Student: What surface of the target does this antibody cover?

Tutor: It covers strands, loops and adjoining helical residues of the PDZ domain of human Rap guanine nucleotide exchange factor 2, where hydrophobic patches lie among charged side chains. All structures and binding outcomes here are computed, with no experiment behind them.

Student: The target sequence is: LMTLTKPSREAPLPFILLGGSEKGFGIFVDSVDSGSKATEAGLKRGDQILEVNGQNFENIQLSKAMEILRNNTHLSITVKTNLFVF

The starting Fv, numbered sequentially along each chain, is: VH: QVQLQQSGPRLVRPSQTLSLTCAISGDSGNPSRRRVSWIRQSPSRGLEWLGRTSLDGTGFNDYAVSVKSRITVNPDTSRNQFTLQLNSVTPEDTALYYCAREEVLSQLYSGYVLLYWGQGTLVTVSS VL: QSALTQPASVSGSPGQSITISCTGTSSDVGSLDFVNWYQQHPDKAPKVLLYEDTKRPSGVSSRFSGSKSGNTASLTISGLQAEDQADYHCSSLAFPAITVFGGGTKLTVL

Predicted structure:
């Protein structure tokens, strides 16, 4: 579990995602910006996003996942760490 | 202005290792979202992406399934270069090889865009 | 076999519009992710024409446009010109981070 707070809804998130239910997969981290709060929290490439702000991310379209992450400034994120090596 | 310059031998014998080097100039800024890739092109298979590595020191690699057992892509950040090694080549590996610098332009999506390409190196695998 | 299907060739006359399709054909691709389009003239490296299905980099003419519906992306070239004669390649991402290309389309301007 990690918490991320953005200064505004327009502020970029410090990570890049891939996957999505339309492709038959969960939501996974592709990269994490160096020196960011996400790196400090231990977020790594290959982590799976399981839940954000109480919403399940295990079977969500990537476009919907992005909408949730962009539209909220306070994010409570549950991840499954480092179990899948790309 | 980002430029990629390729070097390496153009003739390789079967069962040997194909090795190519790509040197990058004019690329500045934070490499967190930048990747480098090798792509090859032949008349029978068209463009075929082979693999990528990161330039941010993390050492991540992605490889095409077709070559995964034989390929290595290594960054050399101190020399601003990266290399392709393809082991145990056969004549089927004869192709025009490109290096490319790609970038994820989306804030949240992985959308690798091959923005800058090297000049291409025709490698022939033949006894 | 390519994971993305493109027609092998298309042709058109100057001033016409043409469309090149790119369709996902592998279960490994699933629903089609963002599609990039590359233009390649003879003896030259490809250059990016469109990214994220529809976006044009700086310096690319508005005559080039893209769309995507379902599992098919399309590149449309309006006001066809002789210098548009080239090979056109689509690419997309297959999970987890595998780049795949279409087979390429040779455009002939008559």
């Amino acid at each position: 579990l990690m918490t991320l707070t953005k200064p505004s809804r327009e502020a970029p998130l410090p990570f890049i995602l891939l996957g999505g239910s339309e492709k038959g997969f969960g939501i996974f981290v592709d990269s994490v910006d160096s020196g960011s709060k996400a790196t400090e929290a231990g977020l790594k490439r290959g982590d799976q996003i399981l839940e954000v702000n109480g919403q399940n991310f295990e079977n969500i379209q990537l476009s919907k996942a992005m909408e949730i992450l962009r539209n909220n400034t306070h994010l409570s994120i549950t991840v499954k760490t480092n179990l899948f090596v790309f | 202005q980002v430029q990629l310059q390729q070097s390496g031998p153009r003739l390789v014998r079967p069962s040997q290792t194909l090795s190519l080097t790509c040197a990058i100039s004019g690329d500045s800024g934070n490499p967190s979202r930048r990747r480098v890739s090798w792509i090859r092109q032949s008349p029978s298979r068209g463009l075929e992406w082979l693999g990528r590595t990161s330039l941010d020191g993390t050492g991540f690699n992605d490889y095409a399934v077709s070559v995964k057992s034989r390929i290595t892509v290594n960054p050399d950040t101190s020399r601003n270069q990266f290399t392709l090694q393809l082991n145990s080549v056969t004549p089927e590996d004869t192709a025009l090889y490109y290096c490319a610098r790609e970038e994820v332009l989306s804030q949240l999506y992985s959308g690798y865009v091959l923005l800058y390409w090297g000049q291409g190196t025709l490698v022939t695998v033949s006894s | 076999q390519s994971a993305l299907t493109q027609p092998a060739s298309v042709s058109g006359s100057p001033g016409q519009s043409i469309t090149i399709s790119c369709t996902g054909t592998s279960s490994d691709v699933g629903s089609l992710d963002f599609v990039n389009w590359y233009q390649q003239h003879p003896d030259k490296a490809p250059k990016v024409l469109l990214y994220e299905d529809t976006k044009r980099p700086s310096g690319v003419s508005s005559r080039f446009s893209g769309s995507k519906s379902g599992n098919t992306a399309s590149l449309t070239i309006s006001g066809l010109q002789a210098e548009d004669q080239a090979d056109y390649h689509c690419s997309s991402l297959a999970f987890p981070a595998i780049t795949v290309f279409g087979g390429g389309t040779k455009l002939t301007v008559l």

How do they fit together?

Tutor: CDR-H3 pairs its backbone with target L17, while CDR-L3 rests against target F25, F84 and F86. Heavy R33, heavy D62 and light D33 form salt bridges with target D33, R45 and K23, respectively.

Student: What does heavy L108D, in CDR-H3, do?

Tutor: Predicted binding is about the same, so the starting design remains the parent. Leucine lies against target L13, M66 and R70. Aspartate keeps M66 and the backbone hydrogen bond to target L17, but loses L13 and forms a salt bridge with R70. Charge pairing plausibly offsets the lost hydrophobic contact.

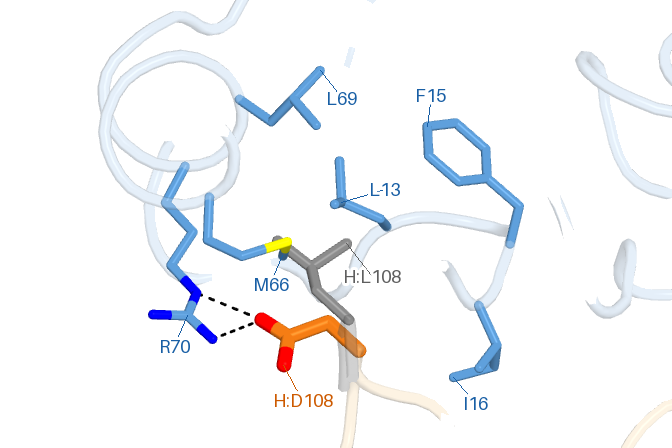
Heavy L108D near target L13, M66 and R70, with the old side chain gray, the new one orange and target residues blue. Here and below, any dashes link polar atoms that lie close in one sampled model; only those that persist from model to model count as bonds in the text.

Student: And light S31R, in CDR-L1?

Tutor: The calculation has no real preference, and the parent stays. Serine only grazes target E22 and K23, whereas arginine lies along both and hydrogen-bonds to the backbone of target S21 and E22. The added contacts bring no evident benefit.

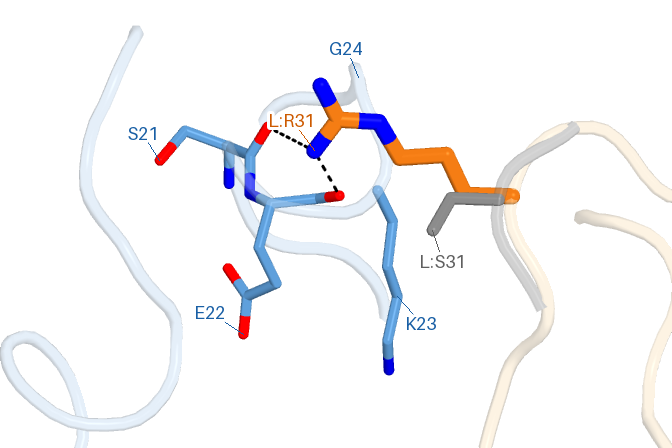
Light S31R near target S21, E22 and K23, with the old binder laid onto the new pose.

Student: What about heavy F60W with light F34Y?

Tutor: This design is predicted to bind better and becomes the parent. In CDR-H2, tryptophan meets target R45 as phenylalanine does, and its larger ring may suit the positive guanidinium group better. Light 34 has no lasting target contact with either side chain. Since they change together, neither substitution can take the credit.

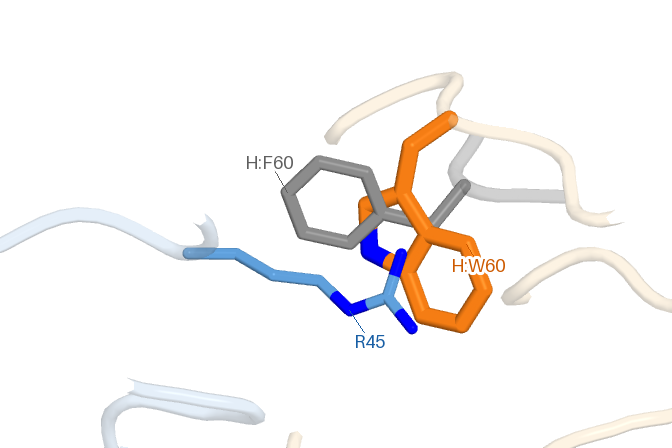
Heavy F60W beside target R45.

Student: Suppose this parent takes heavy L108D and light S31R together?

Tutor: Predicted binding hardly moves, and neither is kept. The aspartate pairs with target R70 but gives up target L13 and the backbone bond to L17. The arginine touches target E22, losing the backbone hydrogen bond that serine makes there in this parent.

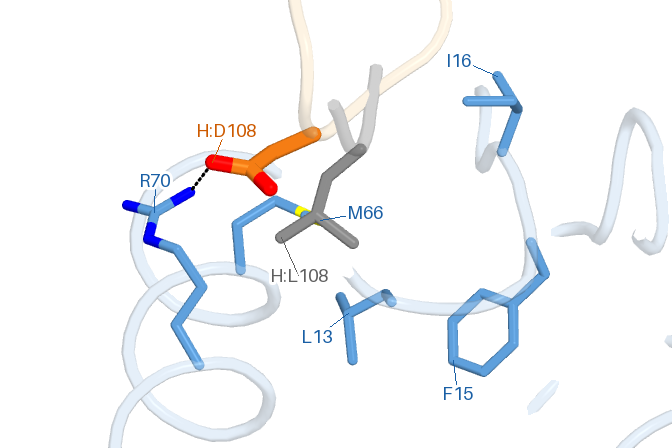
Heavy L108D near target L13, M66 and R70.

Student: And heavy L108D alone on that parent?

Tutor: It again comes out level by the model, so the parent stands. The pose shifts, and aspartate bridges to target R70 while losing L13, M66 and the L17 bond. The salt bridge looks like an even trade.

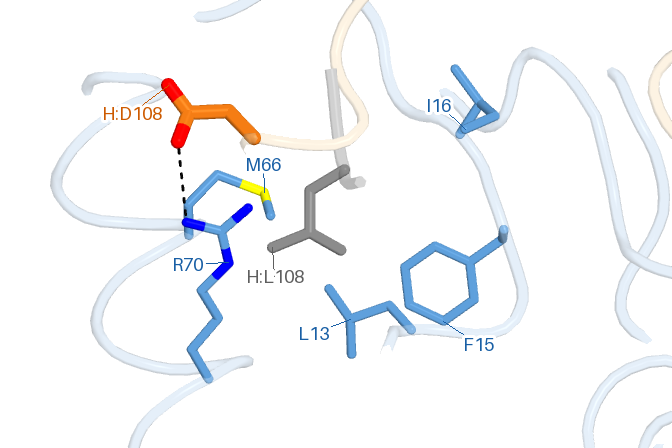
Heavy L108D with target L13, I16, M66 and R70.

Student: What happens with heavy Q107G, L108D and Y112W plus light S31R?

Tutor: The design is predicted to bind more tightly, and all four carry forward. Heavy D108 now has the salt bridge to target R70 while retaining L13, M66 and the L17 bond. Heavy W112 keeps tyrosine's hydrogen bond to target D30, loses the one to R45, and settles against I16. Glycine removes a glutamine that only skims the target, and light R31 keeps the backbone bond to target E22. A more flexible CDR-H3 or the larger ring may help, but neither is tested alone.

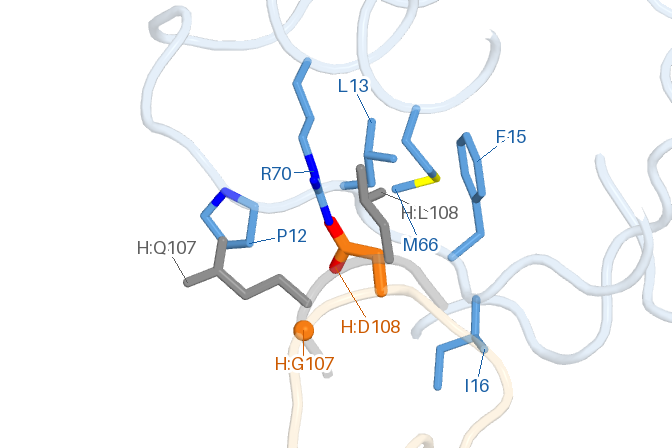
Heavy L108D and Q107G near target L13, I16, M66 and R70.

Student: How does heavy W60N with light A97E fare?

Tutor: It is disfavored by the calculation and dropped. Asparagine still touches target R45, but without an aromatic face. The CDR-L3 glutamate gains a salt bridge to R45, which alanine scarcely reaches, yet also approaches the negative target D30. Heavy D108 loses its bond to target L17 too. Repulsion, the missing ring or both could outweigh the new pairing.

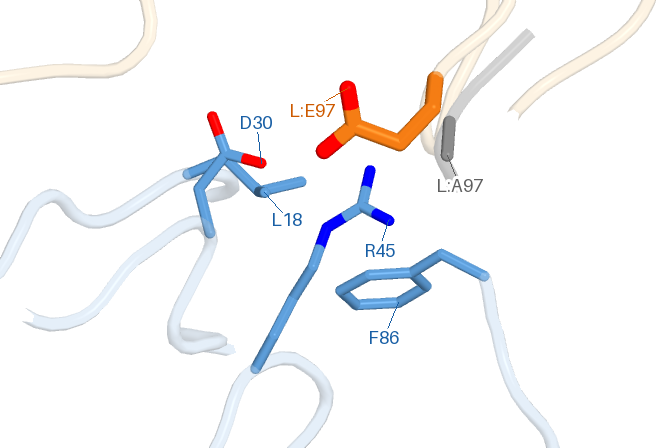
Light A97E among target L18, D30, R45 and F86.

Student: What about heavy L105Y, in CDR-H3?

Tutor: It is predicted to improve binding and joins the parent. Neither leucine nor tyrosine holds a consistent contact with the target, so the contacts do not explain the gain.

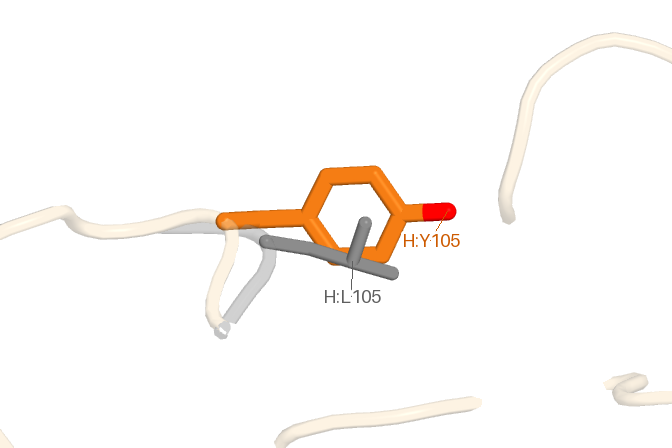
Heavy L105Y, with no target residue close enough to draw.

Student: And heavy N30P, S54N, E103G and D108P together?

Tutor: That design is far less likely to bind, by the model, and is discarded. It cannot be placed reliably on the target, so its contacts are unknown. Of the four original residues, only heavy D108 is closely engaged. Proline there lacks both the charge for target R70 and a backbone NH for strand pairing, though the other substitutions could also distort their loops.

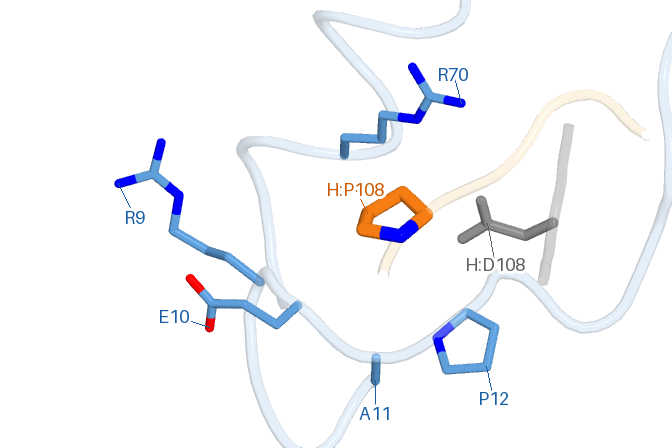
Heavy D108P with target R9, E10, P12 and R70, with the old binder laid onto the new pose.

Student: What does light P96V do in CDR-L3?

Tutor: It is predicted to bind worse, so proline stays. Valine keeps target F84 and F86 and adds L18 and F28, but neighboring light F95 loses L18, and heavy R33 and D108 lose their contacts with target L13. Proline's rigid ring may hold a loop shape that suits the wider interface.

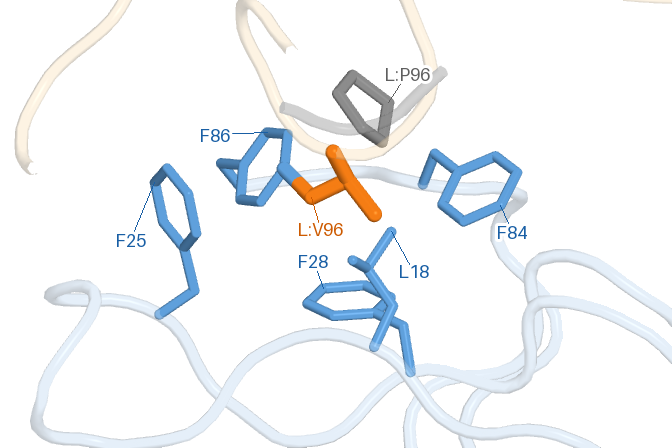
Light P96V among target L18, F28, F84 and F86.

Student: And heavy D108V?

Tutor: This substitution is predicted to impair binding and is not kept. Valine preserves the target L17 bond and touches M66 and R70, but loses the salt bridge and L13. It seems to offer neither aspartate's charge nor leucine's reach.

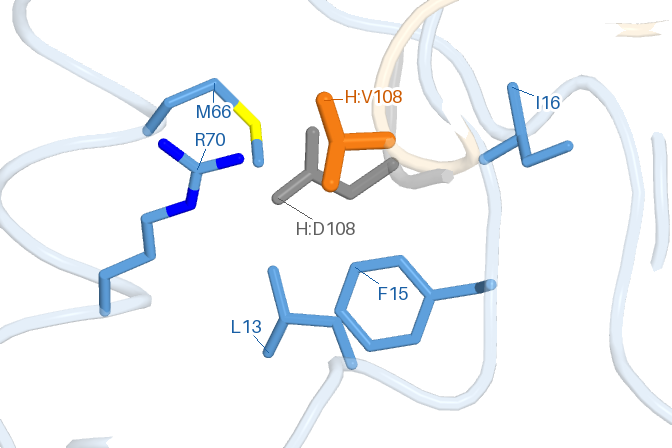
Heavy D108V near target L13, M66 and R70.

Student: What about heavy S32G, in CDR-H1?

Tutor: The design is predicted to bind more weakly, so serine remains. Serine sits against target D33, while glycine instead makes a backbone hydrogen bond to target S34. Heavy N30 gains contacts nearby, but heavy R33 and D108 let go of target L13. A looser loop may be settling less usefully.

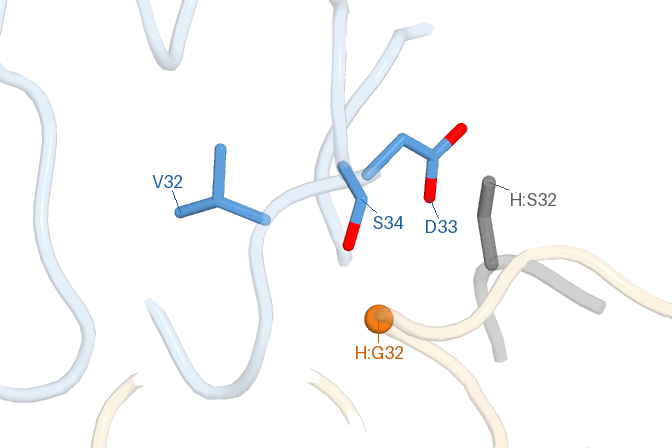
Heavy S32G beside target V32, D33 and S34.

Student: How do heavy D56W and W60T fare in CDR-H2?

Tutor: Predicted binding is essentially unchanged, and the parent is retained. Heavy W56 merely brushes target S34, losing a hydrogen bond, while T60 replaces ring contact with a backbone hydrogen bond to target R45. In this combination, at least, an aromatic residue at heavy 60 appears dispensable.

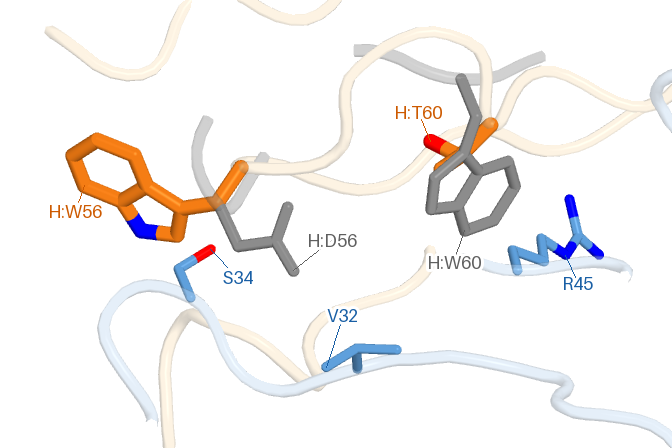
Heavy W60T and D56W near target V32, S34 and R45.

Student: And heavy S32Y with light Y34Q?

Tutor: The calculation disfavors the pair, and neither is adopted. Heavy Y32 still touches target D33 and adds a backbone bond with S34, while light 34 only grazes target K23 either way. These contacts do not explain the decline or show which substitution causes it.

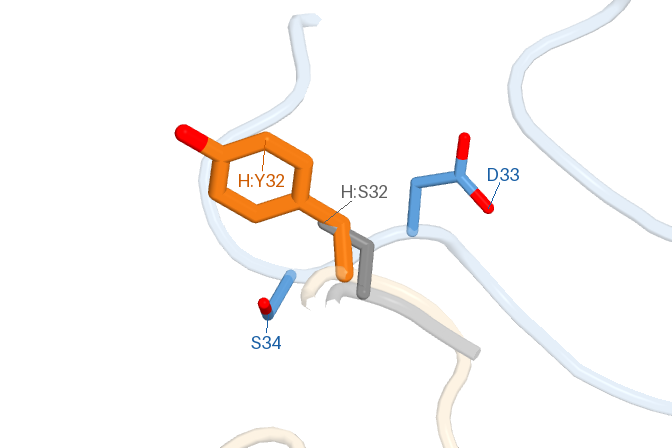
Heavy S32Y beside target D33 and S34.

Student: Which design comes out best overall?

Tutor: The one carrying heavy F60W, L105Y, Q107G, L108D and Y112W with light S31R and F34Y. It is predicted to bind far better than the start, with a confidently modelled interface.

Its sequence is: VH: QVQLQQSGPRLVRPSQTLSLTCAISGDSGNPSRRRVSWIRQSPSRGLEWLGRTSLDGTGWNDYAVSVKSRITVNPDTSRNQFTLQLNSVTPEDTALYYCAREEVYSGDYSGWVLLYWGQGTLVTVSS VL: QSALTQPASVSGSPGQSITISCTGTSSDVGRLDYVNWYQQHPDKAPKVLLYEDTKRPSGVSSRFSGSKSGNTASLTISGLQAEDQADYHCSSLAFPAITVFGGGTKLTVL

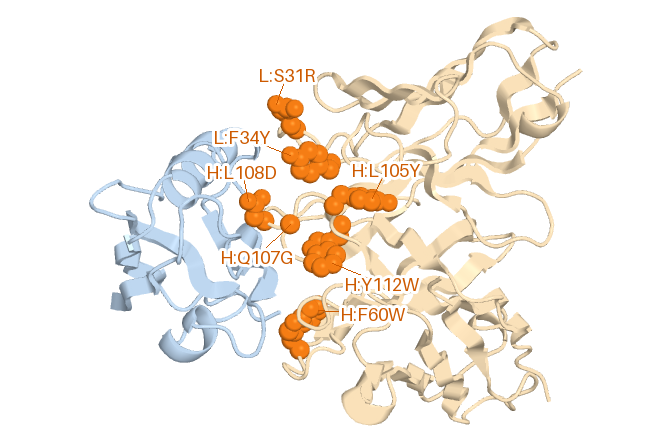
The whole final complex, with the target pale blue, the binder pale orange and side chains that differ from the start as orange spheres.

Student: So what does this target want from a binder?

Tutor: The predictions favor a CDR-H3 that pairs with the target L17 backbone through heavy 108 and S110. Heavy 108 suits aspartate, for target R70, or leucine, for L13 and M66. Heavy V104 and W112 cover target I16, with W112 also hydrogen-bonding to D30, and tyrosine is favored at heavy 105 for reasons the contacts leave open.

Aromatic light F95 and rigid P96 fit the target's phenylalanine-rich patch. Around these, the favored design matches charges: heavy R33 and R35 with target D33 and D30, heavy D62 with target R45, and light D33 with target K23.

The predictions argue against valine at heavy 108 or light 96 and glycine at heavy 32. Less certainly, since these occur only in combinations, they discourage proline at heavy 108, tyrosine at heavy 32 and an acidic light 97 near target D30.